# Redesigning a nanobody against a DUF2524 protein, step by step

The target is a DUF2524 domain-containing protein from Bacillus.

Target sequence: MELVQERKDDLNKKVMDKVQQLQVKFTQERTVELNDEMKQAMEEKIILESFISEQEGTIPDVVLVTLKQKIRRLNSDIKVCEARLKAYK

Starting nanobody, numbered sequentially along the chain: QVQLVESGGGLVQTGGSLRLSCAASGRISDDYVFGWFRQAPGKEREFVSSIHWSFDITFYANSVKGRFTISRDNAKNTVYLQMNSLKAEDTAVYYCAAGNVGVVVFLSPRGYDYWGQGTQVTVSS

A model of the two together, with the target as the first chain:
């Protein structure tokens, strides 16, 4: 009875320690992914802003509207990434 | 509601180094981007570098990559610009700016709501 319970307690602790290790690893991996996603979205925004600036006055209105809509979606994506990263703190 | 004060400008010879500081006070949002801009006489204000206030995400103008390093110290509410291998073309008034990351236009002053007074950097031959 006592020896069997001690082995179950040891096993439970090992499982709980492993679960905690996996949770930490998952959080670290997800944080890296979210930072990369946010950086990529910021880089795409810079590319689109640079293109609009370089082509000043020559971009057809319908194309310009589409590019600005993409930038607005990138701004939203950045804010979502920020909110998710704040949740892991 | 954010106030920005630049410091660290001055006169330096080509090849020299300077470190600019931007001290922020007031309510600083976790989603702010801090940017350095510069303006030489007779020229438009141009982007130099930027950093996210909460994350290690930085951008640099091509003209300063490898020579300038932006950093932050959140405990001191300060952003830094380490300028190495300075050239005559780096001569300008340097401005610190801050704004919401979803609003700022990274390569332009547009969307940055808060600005410092500027600090003069002069690089002599």
């Amino acid at each position: 009875m006592e020896l069997v319970q001690e082995r179950k307690d040891d096993l439970n602790k090992k499982v709980m320690d492993k679960v905690q290790q996996l949770q930490v690893k998952f959080t670290q991996e997800r944080t890296v992914e979210l930072n990369d996603e946010m950086k990529q979205a910021m880089e795409e925004k810079i590319i689109l802003e640079s293109f609009i600036s370089e082509q000043e006055g020559t971009i057809p209105d319908v194309v310009l509207v589409t590019l600005k809509q993409k930038i607005r979606r990138l701004n939203s994506d950045i804010k979502v990434c920020e909110a998710r990263l704040k949740a892991y703190k | 509601q954010v106030q920005l004060v630049e410091s660290g400008g001055g006169l330096v010879q080509t090849g020299g180094s300077l470190r600019l500081s931007c001290a922020a006070s007031g309510r600083i949002s976790d989603d702010y981007v801090f940017g350095w801009f510069r303006q030489a006489p007779g020229k438009e204000r141009e982007f130099v570098s930027s950093i996210h206030w909460s994350f290690d995400i930085t951008f640099y103008a091509n003209s300063v990559k490898g020579r300038f390093t932006i950093s932050r110290d959140n405990a001191k509410n300060t952003v830094y610009l380490q300028m190495n291998s300075l050239k005559a073309e780096d001569t300008a008034v340097y401005y610190c700016a801050a704004g919401n990351v979803g609003v700022v236009v990274f390569l332009s002053p547009r969307g940055y709501d808060y600005w410092g007074q500027g600090t003069q950097v002069t690089v002599s031959s």

Every structure and every outcome below was computed, not measured, so all statements about binding are predictions.

## Step 1: N100R, V103D and L107F

All three replacements fell in CDR3. N100 hydrogen-bonded to the target's K79, V103 only grazed K45, and L107 sat against I46.

Under the N100R, V103D, L107F variant, interaction with the target was predicted to be favoured over the parent sequence. F107 kept the contact with I46, while R100 and D103 found no steady partner and the binder's D31 lost its salt bridge to K79. The larger aromatic ring at 107 may have covered I46 better, but the contacts alone don't explain the gain. All three replacements were carried forward.

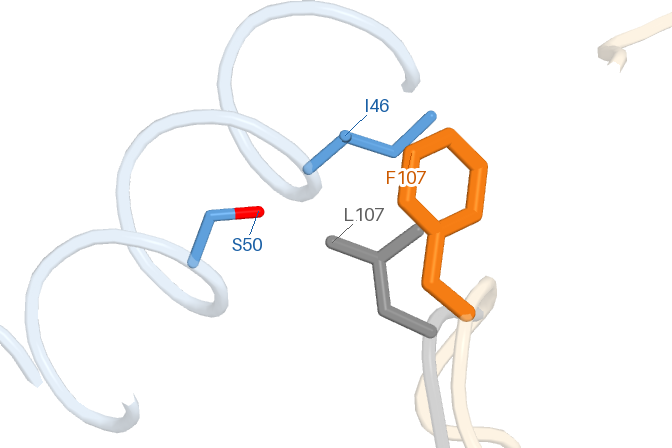
L107F in close-up, with the old side chain in gray, the new one in orange and target residues I46 and S50 in blue. Throughout, dashed lines are the polar contacts of just the one model drawn; the text counts only contacts that most of the models share.

## Step 2: S54D and I57L

Both positions are in CDR2. The backbone of S54 hydrogen-bonded to the target's K89, and I57 nestled among M38, K39 and M42.

S54D with I57L — predicted call: far worse. The model no longer placed the binder with any confidence, so there were no new contacts to read. Nothing in the old ones explains the size of the drop: leucine is as greasy as isoleucine, and an acid near K89 looks reasonable on charge. The parent sequence stayed as it was.

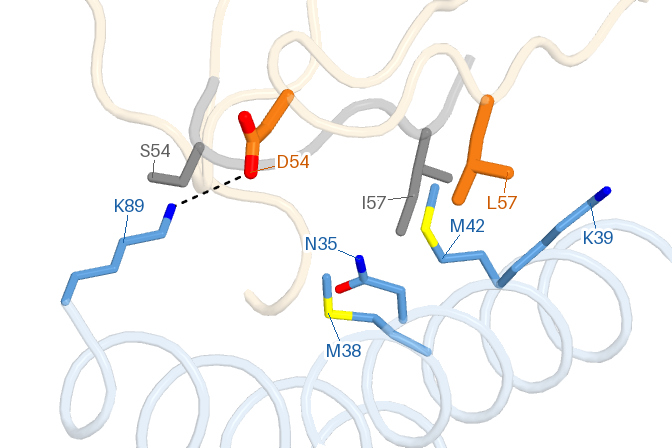
I57L and S54D in close-up, with target residues N35, M38, K39, M42 and K89.

## Step 3: F55I, V104I and V105A

F55, in CDR2, lay against the target's M38, E82 and L85. In CDR3, V104 gave K45 a backbone hydrogen bond and V105 leaned on E49.

I'd call F55I, V104I, V105A a predicted loser for binding the target, by a plain margin. I55 reached only M38, and A105 hardly met E49, though I104 kept its backbone bond. D103 gained a salt bridge with K79, but D30 lost one with K86 and H52 let go of E82. The smaller side chains at 55 and 105 probably covered less of the target. The parent sequence was kept.

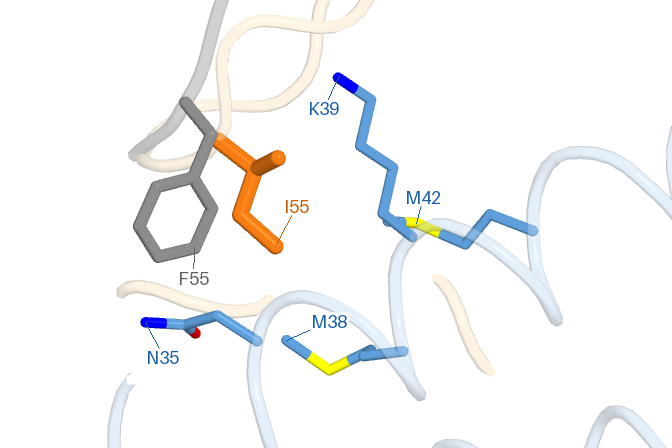
F55I in close-up, the old binder laid onto the new pose, with target residues N35, M38, K39 and M42.

## Step 4: F55I and G102N

F55I was tried again, this time with G102N in CDR3. F55 still lay against M38, E82 and L85, and the backbone of G102 hydrogen-bonded to the target's N75.

Under the F55I, G102N variant, interaction with the target was expected to be strongly disfavoured, and no reliable pose came back. Lost aromatic bulk at 55 or an added side chain at 102 could be responsible; the pair can't separate them. Neither was kept.

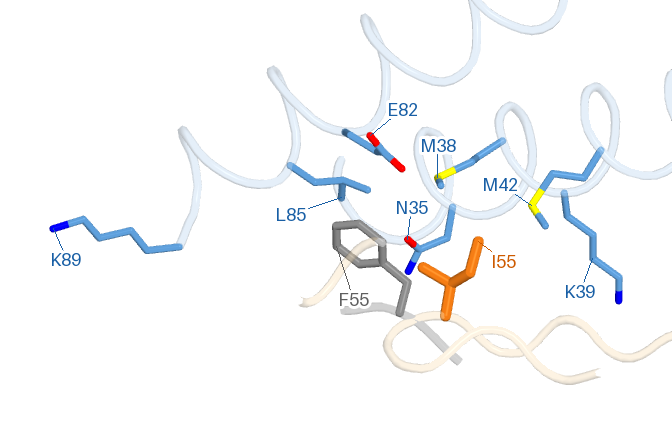
F55I in close-up, with target residues N35, M38, K39, M42, E82, L85 and K89.

## Step 5: F59I

This was a single replacement in CDR2. F59 rested on the target's M42, E43 and I46.

F59I — predicted call: far better. I59 touched only I46, but the whole binder shifted. F55 now reached N35 and K39, and D31 lay against E82, while the D30 salt bridge with K86 and the H52 contacts with E82 disappeared. A slimmer side chain at 59 may have let the nanobody settle into this different placement. F59I joined the parent sequence.

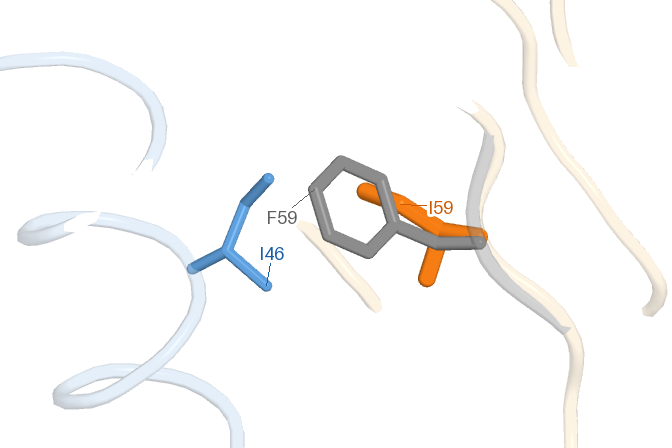
F59I in close-up, the old binder laid onto the new pose, with target residue I46.

## Step 6: V101E and F107Y

Both are CDR3 positions. V101 sat against the target's M42 and I78, with a backbone hydrogen bond to K45. F107, in the shifted pose, lay over E49, S50 and S53.

I'd call V101E with F107Y a heavy loser for binding the target, as modelled. The confident placement was gone. A likely cost is the negative charge put beside two greasy residues, M42 and I78, though the tyrosine's share is unknown. The parent sequence was unchanged.

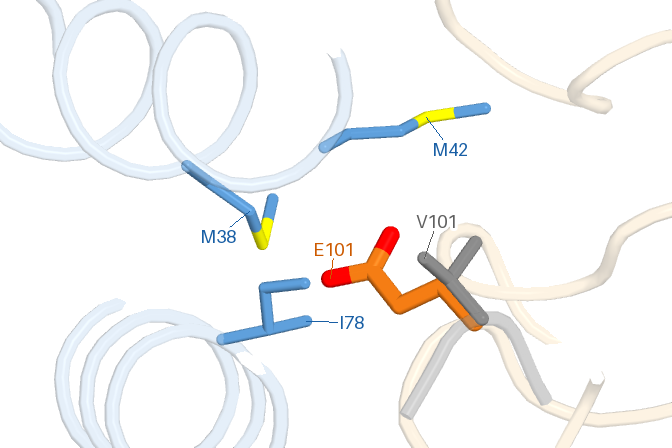
V101E in close-up, the variant laid onto the earlier design's pose, with target residues M38, M42 and I78.

## Step 7: V101S and F107S

The same two CDR3 positions were replaced, each with serine. V101 again started against M42 and I78, and F107 over E49, S50 and S53.

Under the V101S, F107S variant, interaction with the target was predicted to be far less favoured. S101 hydrogen-bonded to E82 in place of its old contacts, and S107 scarcely reached E49. V105 picked up E49, but F55 lost K39. Serine is small and polar, so it probably could not replace the greasy cover of valine or phenylalanine. Both were dropped.

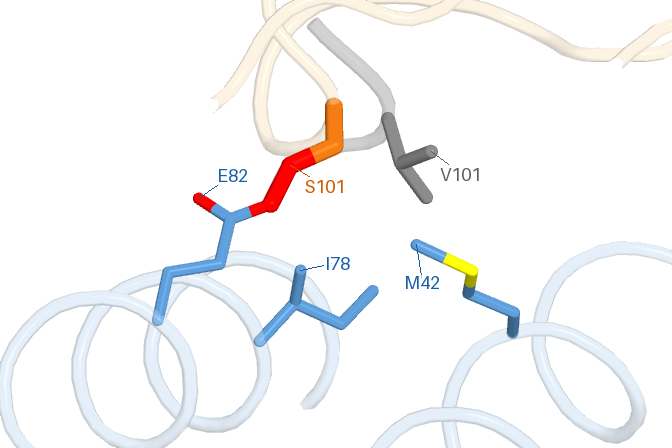
V101S in close-up, with target residues M42, I78 and E82.

## Step 8: D31N, V105T and F106R

D31, in CDR1, lay against the target's E82 despite their matching negative charges. In CDR3, V105 just brushed E49, while F106 covered M42, K45 and I46 and gave E49 a backbone hydrogen bond.

D31N, V105T, F106R — predicted call: far worse, with no trustworthy pose. The arginine is a plausible culprit, since it brought positive charge next to K45 and removed an aromatic ring from M42 and I46. With three replacements made together, that remains a guess. The parent sequence stood.

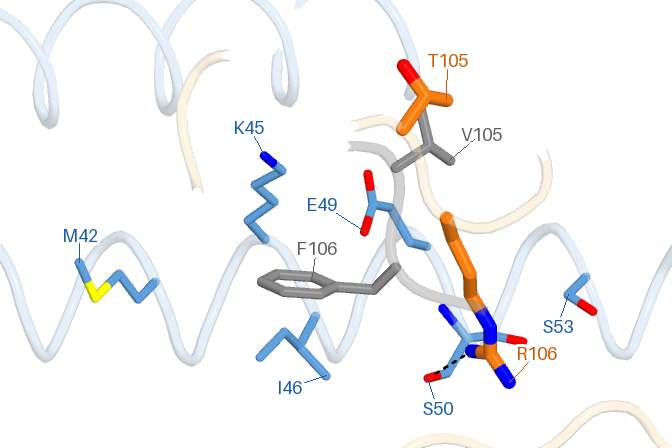
F106R and V105T in close-up, with target residues M42, K45, I46, E49, S50 and S53.

## Step 9: F106K and F107M

These CDR3 neighbours were replaced together. F106 covered M42, K45 and I46, and F107 covered E49, S50 and S53.

I'd call F106K with F107M a clear loser for binding the target, by a large predicted margin. The binder had no dependable placement. Lysine at 106 would again set like charge near K45, and both aromatic rings were gone. Neither replacement was kept.

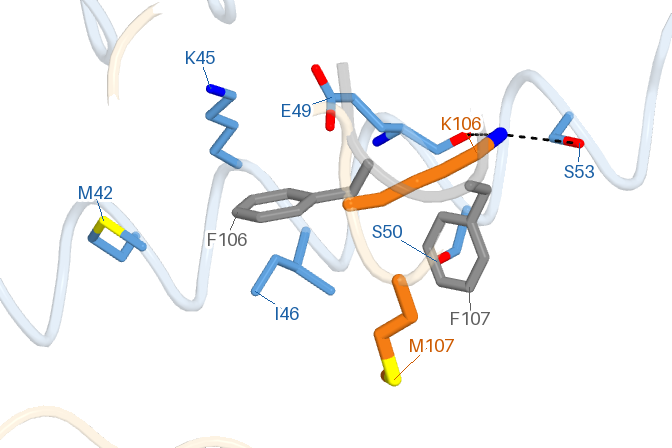
F106K and F107M in close-up, with target residues M42, K45, I46, E49, S50 and S53.

## Step 10: F55D and I59V

Both lie in CDR2. F55 touched the target's N35, M38 and K39, and I59 touched I46.

Under the F55D, I59V variant, interaction with the target was predicted to be about unaffected. V59 held on to I46, as a similar greasy side chain might. D55 merely skimmed M42, and the contacts don't show why losing the phenylalanine cost so little. With no gain, the parent sequence stayed.

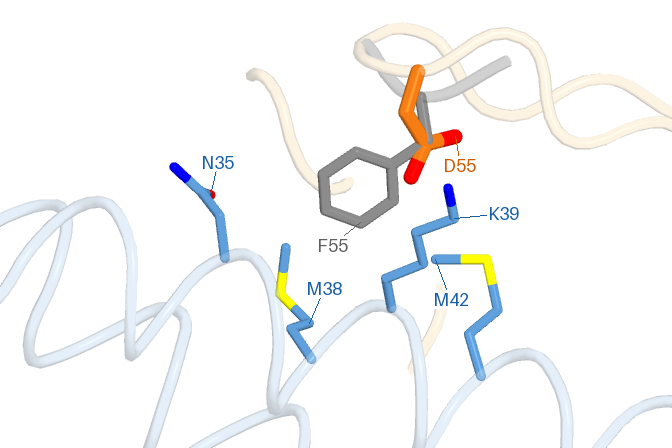
F55D in close-up, with target residues N35, M38, K39 and M42.

## Step 11: D30R, F55Y and F107K

D30, in CDR1, formed a salt bridge with the target's K89. F55 touched N35, M38 and K39, and F107 lay over E49, S50 and S53.

D30R, F55Y, F107K — predicted call: far worse, and no pose could be relied on. Arginine at 30 would swap an attraction to K89 for a repulsion, which may be part of the reason. The three were not separated, and none was carried forward.

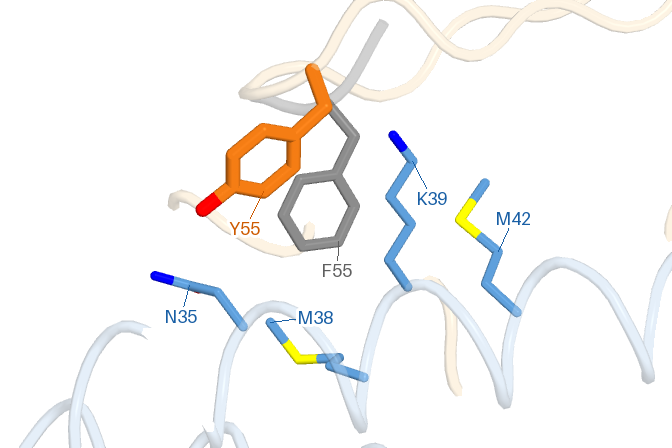
F55Y in close-up, the variant laid onto the earlier design's pose, with target residues N35, M38, K39 and M42.

## Step 12: R100N and G102R

Both are in CDR3. R100 sat near the target's K86, like charge to like, and G102 lightly touched K45, N75, I78 and K79.

I'd call R100N with G102R a loser for binding the target, with a large predicted drop and no firm pose. Arginine at 102 would have added both bulk and positive charge close to two lysines, a probable problem. The parent sequence was kept.

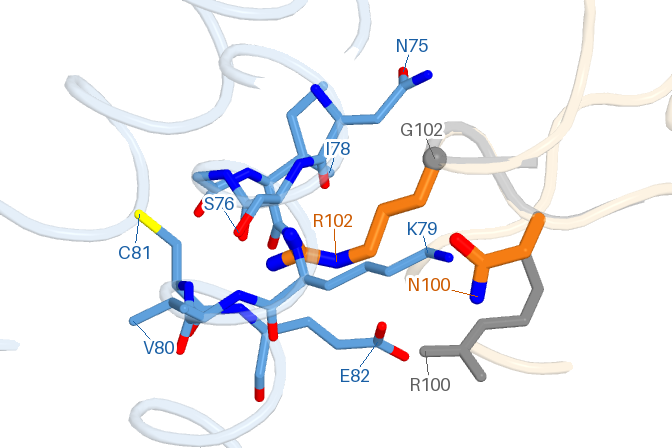
G102R and R100N in close-up, the variant laid onto the earlier design's pose, with target residues from N75 to E82.

## Step 13: F106M and F107H

The CDR3 pair was replaced once more. F106 covered M42, K45 and I46 with a backbone bond to E49, and F107 covered E49, S50 and S53.

Under the F106M, F107H variant, interaction with the target was predicted to be strongly disfavoured. Yet M106 kept K45, I46 and the backbone bond, losing only M42, and H107 kept E49 and S50 and added a hydrogen bond to S50. Less aromatic bulk may matter, but the contacts explain the drop only in part. Both were set aside.

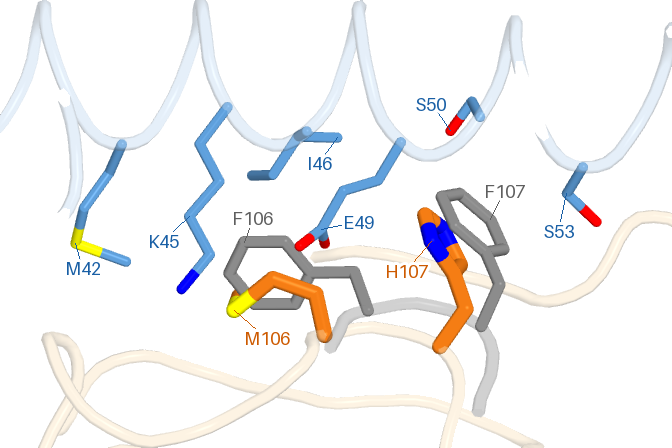
F106M and F107H in close-up, with target residues M42, K45, I46, E49, S50 and S53.

## Step 14: V33I and F55E

V33, in CDR1, only just met the target's M42. F55, in CDR2, touched N35, M38 and K39.

V33I with F55E — predicted call: far worse, with the placement lost. An acid at 55 is not a sufficient explanation, because F55D had come out level in company with I59V. The contacts leave this one open, and the parent sequence did not change.

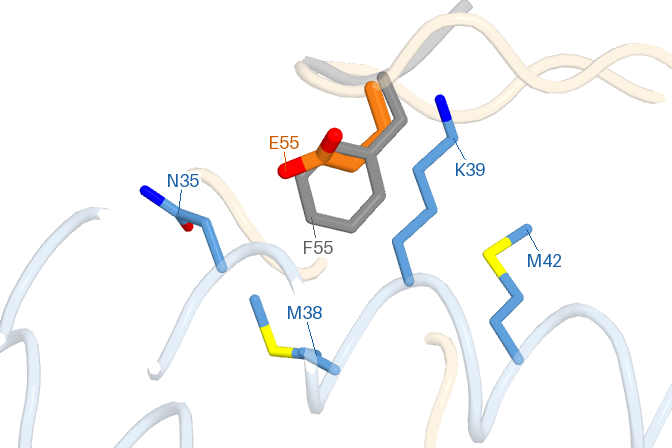
F55E in close-up, the variant laid onto the earlier design's pose, with target residues N35, M38, K39 and M42.

## Step 15: F55W and I59Y

Both CDR2 positions received larger aromatics. F55 touched N35, M38 and K39, and I59 touched I46.

I'd call F55W with I59Y a loser for binding the target, again by a large predicted margin. W55 traded N35 for M42, and Y59 stayed on I46. The contacts look respectable, so bulk at 59 is a reasonable suspect: phenylalanine there had also been predicted worse than isoleucine. Neither was kept.

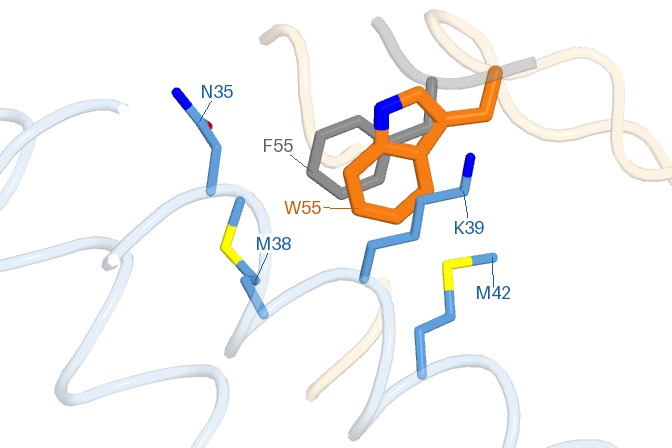
F55W in close-up, with target residues N35, M38, K39 and M42.

## Step 16: F107R

This replacement was made alone. F107 lay over the target's E49, S50 and S53.

Under the F107R variant, interaction with the target was predicted to be disfavoured, by a plain margin. R107 hardly touched S50, and neighbouring F106 lost M42. Any attraction between arginine and E49 did not appear as a contact, so the lost aromatic cover probably went unpaid. F107 stayed.

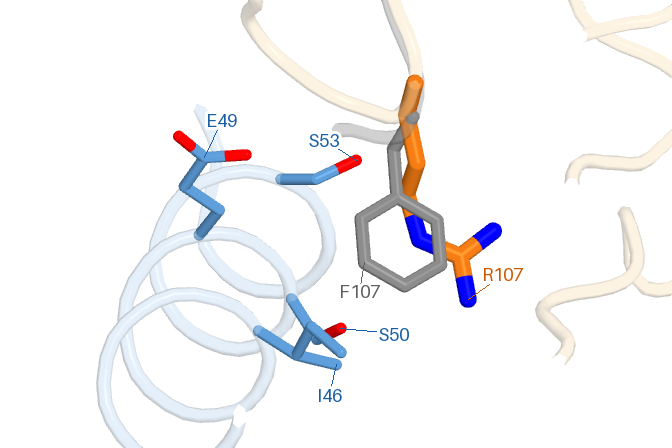
F107R in close-up, with target residues I46, E49, S50 and S53.

## Step 17: D31S, G102Y and F107S

D31 lay against E82, G102 lightly touched K45, N75, I78 and K79, and F107 covered E49, S50 and S53.

D31S, G102Y, F107S — predicted call: worse. S31 and Y102 each hydrogen-bonded to E82, and Y102 also lay against N75, I78 and K79. But S107 barely met S53, F106 lost M42, and D103 lost its salt bridge with K79. The small serine at 107 probably gave up more than the new contacts returned. The parent sequence held.

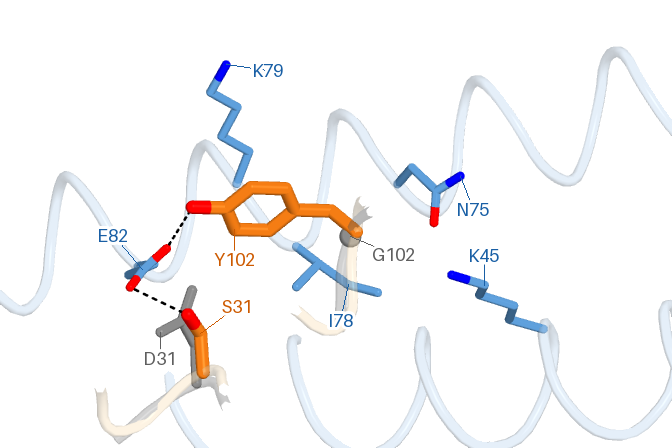
G102Y and D31S in close-up, with target residues K45, N75, I78, K79 and E82.

## Step 18: R27F and V104I

R27, in CDR1, had no steady contact with the target. V104, in CDR3, gave K45 a backbone hydrogen bond.

I'd call R27F with V104I a winner for binding the target, by a plain predicted margin. F27 still touched nothing steadily, I104 kept the backbone bond, and F107 added I46 to its contacts. That extra greasy contact may help, but the contacts don't show how either replacement produced it. Both were carried forward.

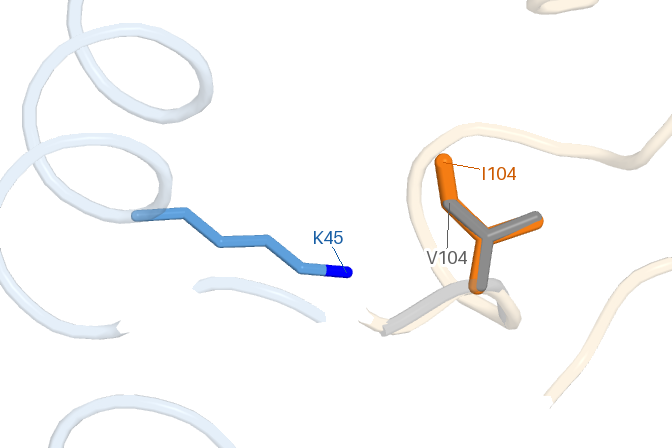
V104I in close-up, with target residue K45.

## Step 19: F106S and F107E

F106 now covered M42, K45, I46 and E49, with its backbone bond to E49. F107 covered I46, E49 and S50.

Under the F106S, F107E variant, interaction with the target was predicted to be heavily disfavoured, and no convincing pose remained. Serine gives up the ring's bulk, and glutamate would sit near E49 with the same charge; either could hurt. The parent sequence was left alone.

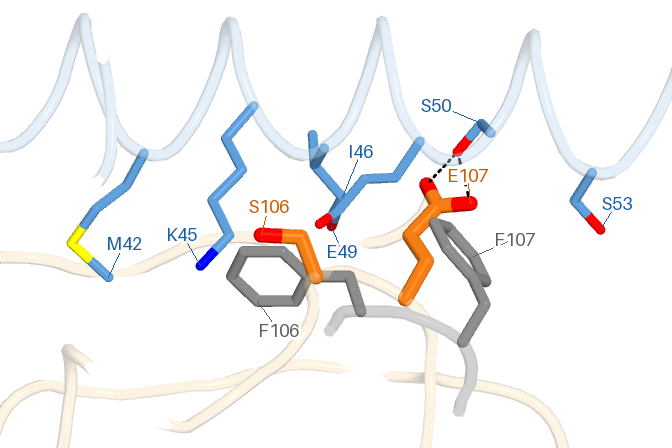
F106S and F107E in close-up, with target residues M42, K45, I46, E49, S50 and S53.

## The final design

The best design overall was the one from step 18, carrying R27F, F59I, N100R, V103D, V104I and L107F. It was predicted to bind far better than the starting nanobody.

Final sequence: QVQLVESGGGLVQTGGSLRLSCAASGFISDDYVFGWFRQAPGKEREFVSSIHWSFDITIYANSVKGRFTISRDNAKNTVYLQMNSLKAEDTAVYYCAAGRVGDIVFFSPRGYDYWGQGTQVTVSS

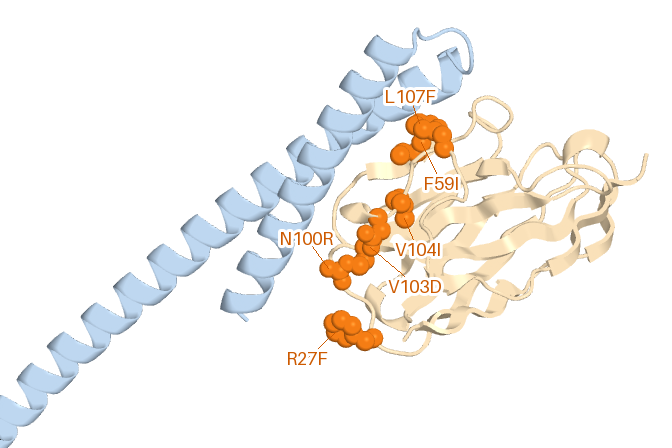
The whole final complex, target in pale blue and binder in pale orange, with side chains that differ from the start shown as orange spheres.

## What this target wants from a binder

The predictions favor an aromatic CDR3 tip over the target's M42, I46, E49 and S50. Phenylalanine at 106 outranked R, K, M and S, though always with other changes alongside. At 107, F107R alone was predicted worse, and no other substitute for phenylalanine appeared in a better design.

Position 101 favors a greasy side chain such as valine, between M42 and I78; the sets with glutamate or serine there fell far behind. Position 59 favors a slim, greasy residue against I46. Isoleucine clearly beat phenylalanine on its own, and valine held level in a pair.

Position 55 is less settled. Phenylalanine makes good contacts with N35, M38 and K39, and most sets replacing it lost, but aspartate came out level alongside I59V.

The target's lysines suit acids on the binder: in the final model D30 pairs with K89 and D103 with K79. Glycine at 102 looks worth keeping, since the sets with N, R or Y there all lost. At 104 the backbone makes the bond to K45, and both valine and isoleucine preserved it.

What to avoid, as far as these predictions go, is positive charge at 106 or 107, charged or small polar residues at 101, and bulky aromatics at 59.